# Mutating a nanobody against a Salinibacter protein

The target is a putative restriction endonuclease domain-containing protein from Salinibacter.

Target sequence: MGRGRLGLSICEAAAMEERGAMNRARDRRPFEQRGILYLHRLFSSPLPYPRLVPDAMPTTKTHAEEHQEQWQEIVADPILRDLPYKVETNHRGQIVLSPHTTHHARQQKRIQETLDALLDAGEAFSEWPIATAGGTKQADVIWASETRFENMEETGEPPTLAPEVCVEVMSASNDWDEMEEKIALYRDAGADEVWVVDETGRVHFFADEELEQSDRAPDFPDTL

Starting nanobody, numbered sequentially along the chain: EVQLVESGGGVVQPGGSLRLSCAASGFTISDYLTYWYRQAAGIERELIAAISPSGITYYVDSVKGRFTISRDNSENTMYLQMNSLRAEDTGLYYCARLNPGPIVVLGDDDDISWGQGTLVTVSS

Structure prediction before any mutation:
Amino acid sequence: MGRGRLGLSICEAAAMEERGAMNRARDRRPFEQRGILYLHRLFSSPLPYPRLVPDAMPTTKTHAEEHQEQWQEIVADPILRDLPYKVETNHRGQIVLSPHTTHHARQQKRIQETLDALLDAGEAFSEWPIATAGGTKQADVIWASETRFENMEETGEPPTLAPEVCVEVMSASNDWDEMEEKIALYRDAGADEVWVVDETGRVHFFADEELEQSDRAPDFPDTL
Amino acid sequence: EVQLVESGGGVVQPGGSLRLSCAASGFTISDYLTYWYRQAAGIERELIAAISPSGITYYVDSVKGRFTISRDNSENTMYLQMNSLRAEDTGLYYCARLNPGPIVVLGDDDDISWGQGTLVTVSS
């Protein structure tokens, strides 16, 4: 190490320490968490002109398809699979983690069993991934007809076509703004109805507007 | 209160070794995803290694085979053993923890707890 190099290294060390302290005190949108667990930081950056150029730039995938592709890398990550969280992505492609609770798990099972008891020619599942325009979401419970499962399979893995019924169970970690976003995303992805079970156990049914009861499963209770 | 305190940084010659420590308080280190990051001058912090609650480890390609992340749960401490150090390993090294919460966005600074950093200088 040369003498000038050593002096420069000392100045660089002081500057790095100053920047480290500044980074902790600042809110400049740090990008350090774009490490190996999430290498696709740029997924959330909109391309300047891909949808607005008249002669169309070469066709890019839809936002839902971009999220579908990203999901393959996410499910392959052994660290993410080891975490005790439900994994989703947001519209920017950032990984969003929600804790599991035993209460939430029991409600999902109860909803799934009730749907299977009330509806024929289909099946309910829990934590079903759907690649939406606003990220890949794992609906807490879904029900789909046999025909819808076939159509969803044709859109890839995870599907970009939603099941007919998507159910979200609210927890202390959710609010209604988040639920309204998911309702819109599942409806845009093709869901006929989106249900939200609030923290009191009340079931809210949505199609184009809120319904008093499900059109698909009118006997489904409005309180769990 | 959650605290992460790094130690073990210093000046070392190329080819040398250092062991960094991250003492955790206010939480049990093995219950969380924890990381080592580094920041070279003029560059954003970069993830270099991570360890999951069950002990699954991850390393970026530039440190694989040279660095080892580990922890001692009885001491509530995470470690980074750095071997075969190179000049480009010079930087400020941070340990970090993924915060628990109702909604956690991986990569959001509000969802990460950081230590103060420990300086590693690799120079002859």

Every structure and every effect on binding here is computed rather than measured, reflecting how a prediction model judges the interface.

## 1. Gly107 and Asp108

Mutating glycine 107 to serine and aspartate 108 to serine in the nanobody's CDR3 loop is predicted to impair binding. Neither original residue touches the target consistently, yet the mutant cannot be placed with confidence. The contacts do not explain why, and the starting design remains the current lead.

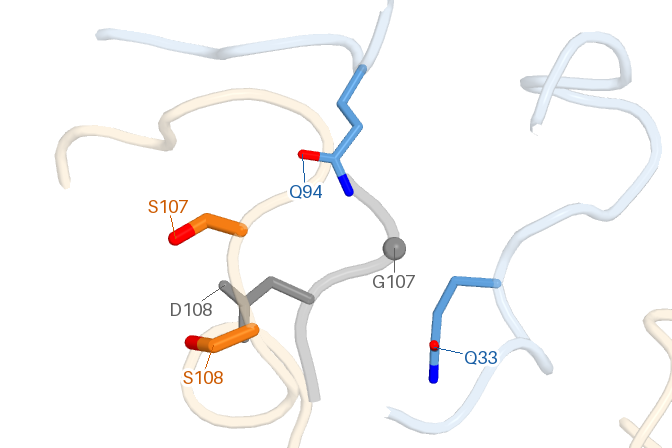
Glycine 107 to serine and aspartate 108 to serine, overlaid on the earlier pose, with old side chains gray, new ones orange, and target Gln33 and Gln94 blue. Dashes in these pictures mark polar contacts in a single prediction; the text goes by what most predictions agree on, which may be fewer bonds.

## 2. Tyr58 and Leu106

Tyrosine 58 to phenylalanine in CDR2, combined with leucine 106 to aspartate in CDR3, is computed to be unfavorable. In the current lead, Tyr58 rests against target Ile36, while Leu106 lies against target Ile95 and hydrogen-bonds to it backbone to backbone. The mutant has no reliable pose. Burying a charge beside a hydrophobic strand residue is a plausible cost, though the two mutations cannot be separated.

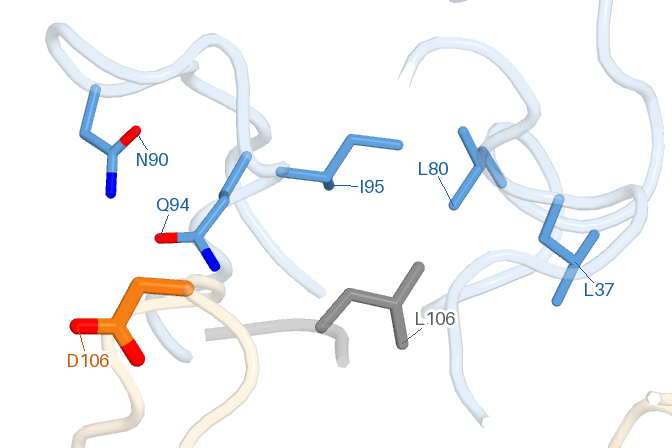
Leucine 106 to aspartate, overlaid on the earlier pose near target Leu37, Leu80 and Ile95.

## 3. Ile56 and Ile103

Changing isoleucine 56 to arginine in CDR2 and isoleucine 103 to leucine in CDR3 is expected to hurt. Ile56 covers Pro78, Ile79 and Asp82 on a target helix, and Ile103 meets target Ser173. Arginine could in principle pair with that aspartate, but no convincing complex emerges. It may fit the helix less well than compact, nonpolar isoleucine, although the leucine could also contribute.

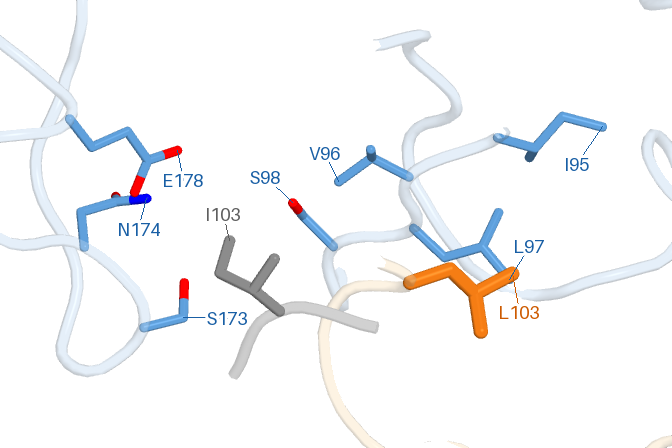
Isoleucine 103 to leucine, superimposed on the earlier pose beside target Val96, Leu97, Ser173 and Glu178.

## 4. Ser54

Serine 54 to glutamate, in CDR2, is predicted to be deleterious. The serine hydrogen-bonds to target Asp82 through both its backbone and its hydroxyl. Glutamate replaces that hydroxyl donor with a negative charge near another negative charge, which may be why the nanobody's placement becomes uncertain.

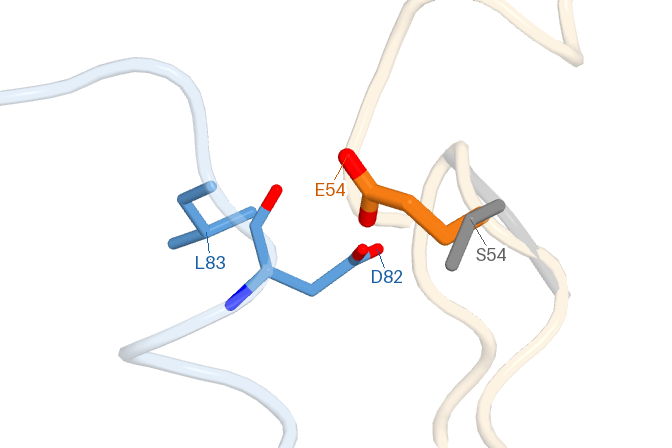
Serine 54 to glutamate, overlaid on the earlier pose with target Asp82 and Leu83.

## 5. Ser52 and Pro53

This design mutates serine 52 to histidine and proline 53 to serine, and is computed to be unfavorable. In CDR2, Ser52 sits against target Ile79 and hydrogen-bonds to Asp82, while Pro53 touches target Leu83. The model finds no dependable arrangement for the mutant. Histidine may crowd the helix, and losing proline may both loosen the loop and remove a nonpolar contact.

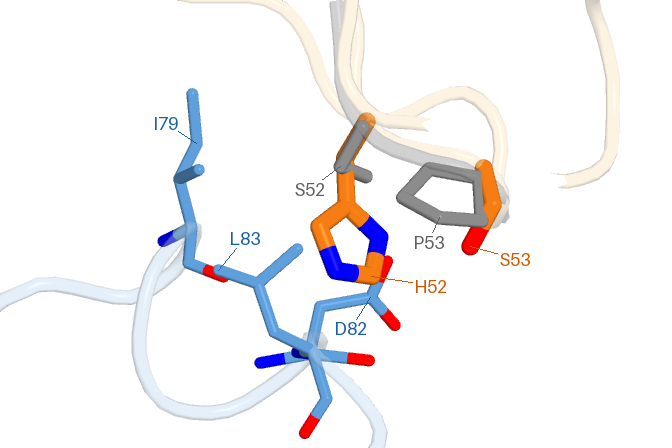
Serine 52 to histidine and proline 53 to serine, laid over the earlier pose with target Ile79, Asp82 and Leu83.

## 6. Ser52

On its own, serine 52 to asparagine is predicted to impair binding. Asparagine can also donate hydrogen bonds, but the serine's fit against target Ile79 and Asp82 gives way to an uncertain pose. Polarity alone seems insufficient here, and the donor's reach and orientation probably matter too.

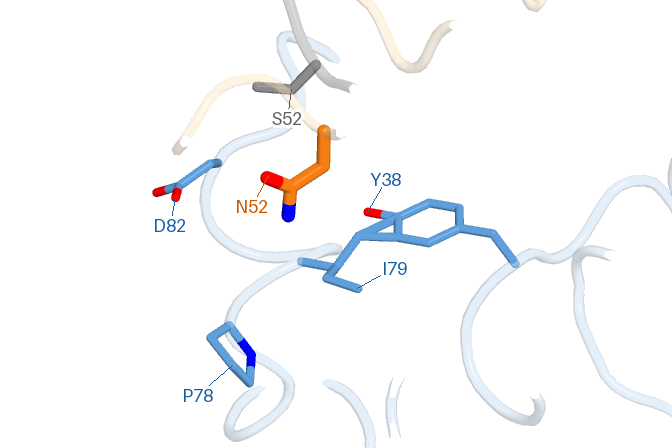
Serine 52 to asparagine, with target Tyr38, Pro78, Ile79 and Asp82.

## 7. Ser52 and Ile56

Pairing serine 52 to glycine with isoleucine 56 to threonine is expected to hurt. Both original residues contact target Ile79 and Asp82, and without them the model cannot settle on a binding mode. Glycine lacks the hydroxyl that bonds to the aspartate, and threonine offers the helix less nonpolar surface. Either loss could be responsible.

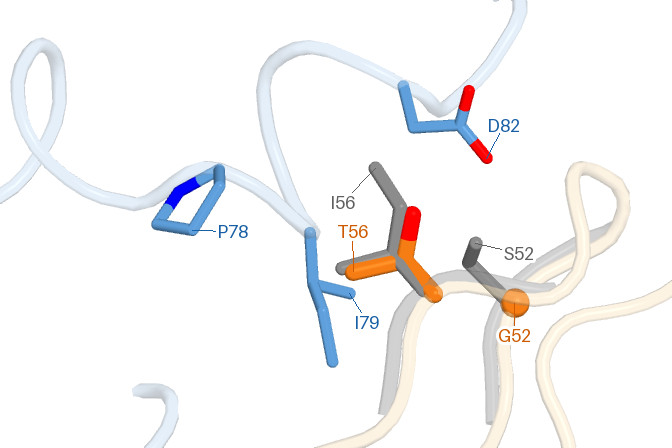
Serine 52 to glycine and isoleucine 56 to threonine, overlaid on the earlier pose beside target Pro78, Ile79 and Asp82.

## 8. Val105

In CDR3, valine 105 to glutamine is predicted to be deleterious. Valine leans on target Gln94, and its neighbors Val104 and Leu106 make backbone hydrogen bonds to the same target strand. The glutamine design cannot be positioned reliably. Side chains that branch at the beta carbon, as valine does, favor an extended backbone, so glutamine may support this pairing less well.

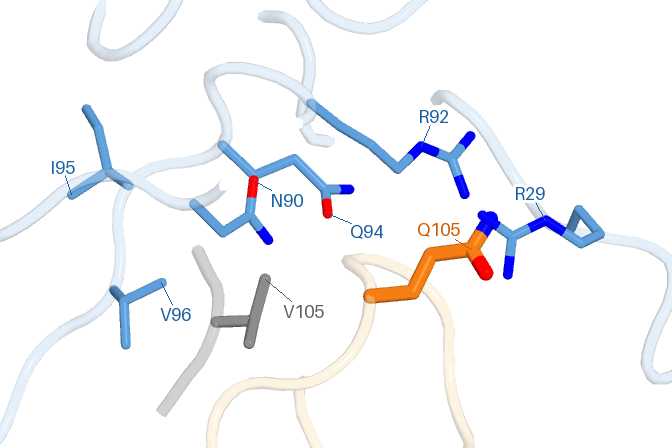
Valine 105 to glutamine, superimposed on the earlier pose near target Asn90, Gln94 and Val96.

## 9. Ser52

Serine 52 to arginine is computed to be unfavorable. A salt bridge might seem a fair exchange for the hydrogen bond to target Asp82, but no trustworthy pose results. Together with the other replacements here, this suggests that the space beside target Ile79 and Asp82 suits a small side chain carrying a hydroxyl.

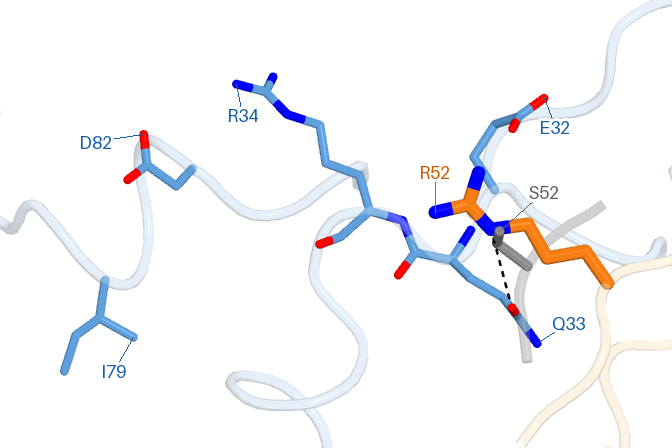
Serine 52 to arginine, with target Glu32, Arg34, Ile79 and Asp82.

## 10. Val105

Mutating valine 105 to isoleucine is predicted to improve binding. Isoleucine keeps the contact with target Gln94 and preserves beta branching while adding a carbon, which may give a snugger fit. The pose also shifts, leaving the nanobody's Tyr58 against target Leu39 and His40, so the benefit need not be purely local. This design becomes the current lead.

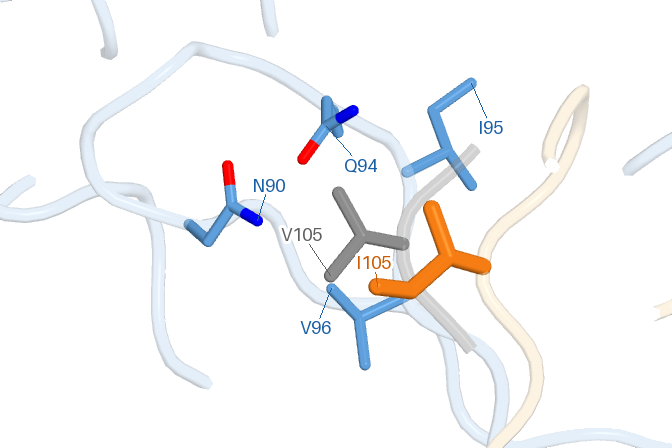
Valine 105 to isoleucine, with target Asn90, Gln94, Ile95 and Val96.

## 11. Pro53 and Tyr58

Proline 53 to threonine together with tyrosine 58 to arginine is expected to hurt badly. In the current lead, Pro53 meets target Leu83, while Tyr58 lies against target Leu39 and His40 and hydrogen-bonds to the latter's backbone. The mutant's placement is unreliable. Losing proline's rigidity, tyrosine's flat surface or both could unsettle CDR2.

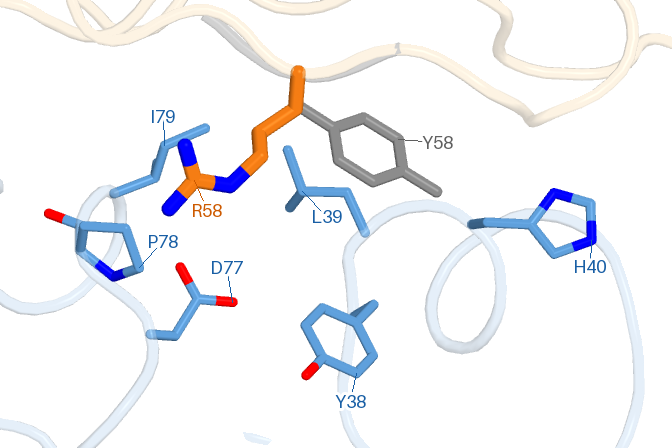
Tyrosine 58 to arginine, overlaid on the earlier pose near target Leu39, His40 and Asp77.

## 12. Pro53

The single mutation proline 53 to histidine is predicted to impair binding. Histidine trades proline's contact with target Leu83 for contacts with Asp82 and Pro84, and the nanobody moves. Its Tyr35 and Leu47 lose touch with target Phe43, and its Ser52 leaves target Ile79. Accommodating the larger ring seems to cost nonpolar packing elsewhere.

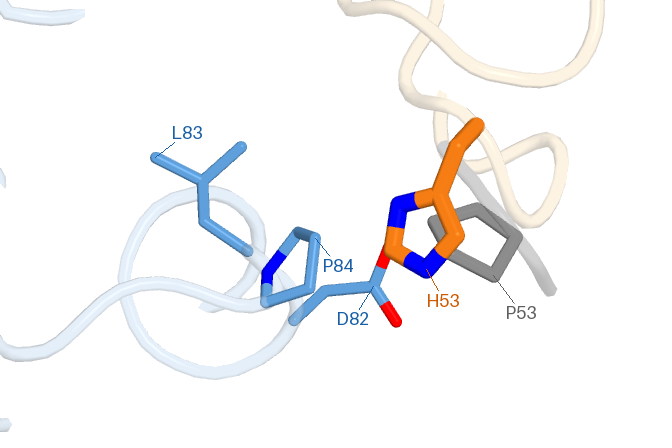
Proline 53 to histidine, with target Asp82, Leu83 and Pro84.

## 13. Asn99

Asparagine 99 to proline, in CDR3, is computed to be strongly unfavorable. The asparagine only grazes target Tyr85, so direct contact hardly explains why the mutant lacks a credible pose. Proline restricts the backbone and removes its amide hydrogen, which might distort the loop leading to the target strand.

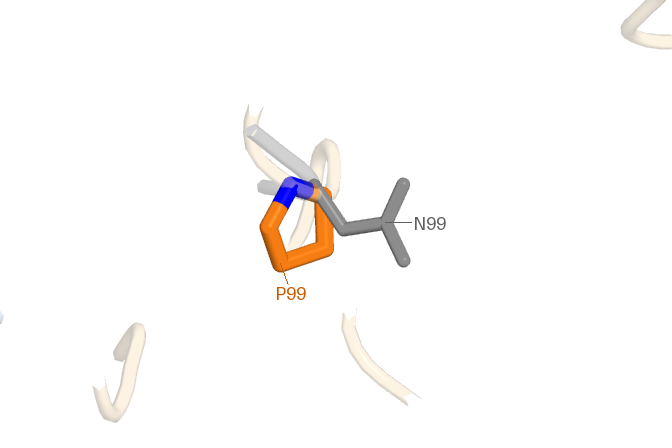
Asparagine 99 to proline, overlaid on the earlier pose, with no target residue near enough to draw.

## 14. Ile103

Changing isoleucine 103 to glutamine is expected to help. In the current lead, isoleucine merely brushes target Val96, Leu97, Ser173 and Glu178. With a shift in pose, glutamine settles against Val96 and hydrogen-bonds to Glu178. Its nonpolar stem and amide tip appear to suit this boundary between hydrophobic and charged surface. The new current lead carries Gln103 and Ile105.

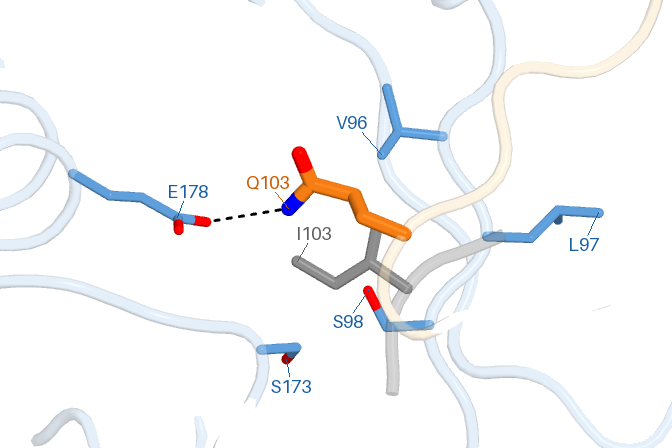
Isoleucine 103 to glutamine, with target Val96, Leu97, Ser173 and Glu178.

## 15. Tyr58 and Pro102

Combining tyrosine 58 to aspartate in CDR2 with proline 102 to tyrosine in CDR3 is predicted to be beneficial. Tyr58 contacts target Ile36 and His40 in the current lead, whereas Asp58 stays against Ile36 and hydrogen-bonds to its backbone. Pro102 touches only target Ser173, but Tyr102 spreads across target Ser98, Ser173, Asn174 and Glu178, hydrogen-bonding to Asn174 and Glu178.

The pose adjusts as well. Framework residue Leu47 now meets target His40, and the nanobody's Gln103 gains backbone hydrogen bonds with target Leu97 and Ser98. A ring tipped with a hydroxyl looks well matched to the polar patch, but neither mutation is tested alone, so the credit belongs to the pair. Both join the current lead.

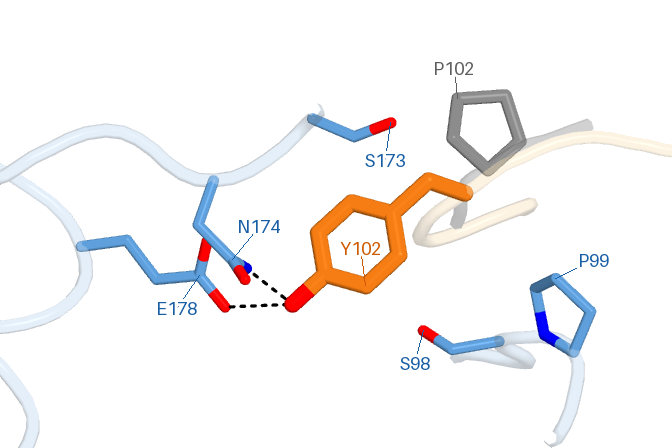
Proline 102 to tyrosine, with target Ser98, Ser173, Asn174 and Glu178.

## 16. Ile105

Isoleucine 105 to asparagine is predicted to be highly deleterious. Asparagine keeps the contact with target Gln94 and even adds a hydrogen bond to it, but the pose changes and the nanobody's Gln103 loses its backbone bond to target Ser98. As with glutamine at position 105, an amide seems a poor substitute for a nonpolar, beta-branched side chain. A new hydrogen bond may not repay the cost of shedding water and disturbing nearby contacts. The current lead stands.

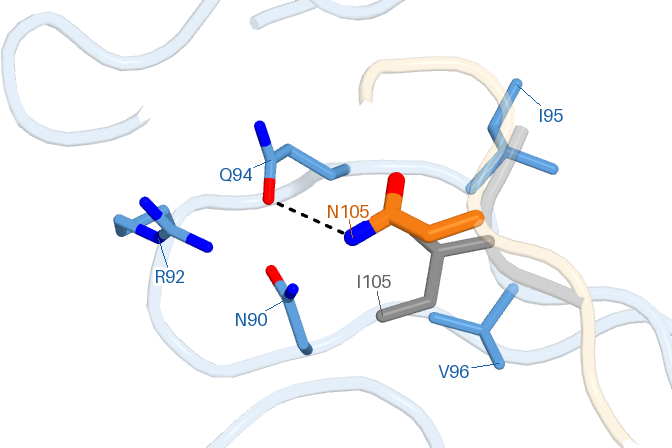
Isoleucine 105 to asparagine, with the previous nanobody laid onto the new pose near target Asn90, Gln94 and Val96.

## What the target wants from a binder

The best design overall is design 15, predicted to bind far better than the start. It carries tyrosine 58 to aspartate, proline 102 to tyrosine, isoleucine 103 to glutamine and valine 105 to isoleucine, and its interface is modelled with confidence.

Final nanobody: EVQLVESGGGVVQPGGSLRLSCAASGFTISDYLTYWYRQAAGIERELIAAISPSGITDYVDSVKGRFTISRDNSENTMYLQMNSLRAEDTGLYYCARLNPGYQVILGDDDDISWGQGTLVTVSS

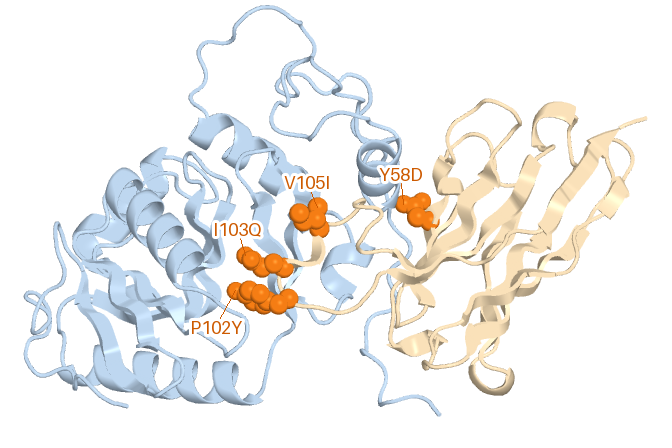
The final complex, with the target pale blue, the nanobody pale orange and side chains that differ from the start as orange spheres.

The predictions favor a CDR3 that runs along the target strand, with the backbones of Gln103 and Val104 bonded to target Leu97, and that of Leu106 to target Ile95. Position 105 prefers a nonpolar, beta-branched residue, with isoleucine ahead of valine. Near target Glu178, the preference turns to side chains that both pack and donate hydrogen bonds: glutamine at 103, and tyrosine at 102 as tested alongside aspartate at 58.

On the target surface from Pro78 to Leu83, the predictions favor keeping the starting arrangement. The nanobody's small Ser52 and Ser54 bond to target Asp82, while its Leu33, Pro53 and Ile56 supply nonpolar contact around them.

The computed results argue against larger residues at nanobody position 52, glutamate at 54, histidine at 53, proline at 99 and amides at 105. They also suggest keeping Ile56, Leu106, Gly107 and Asp108, though that evidence comes only from paired mutations.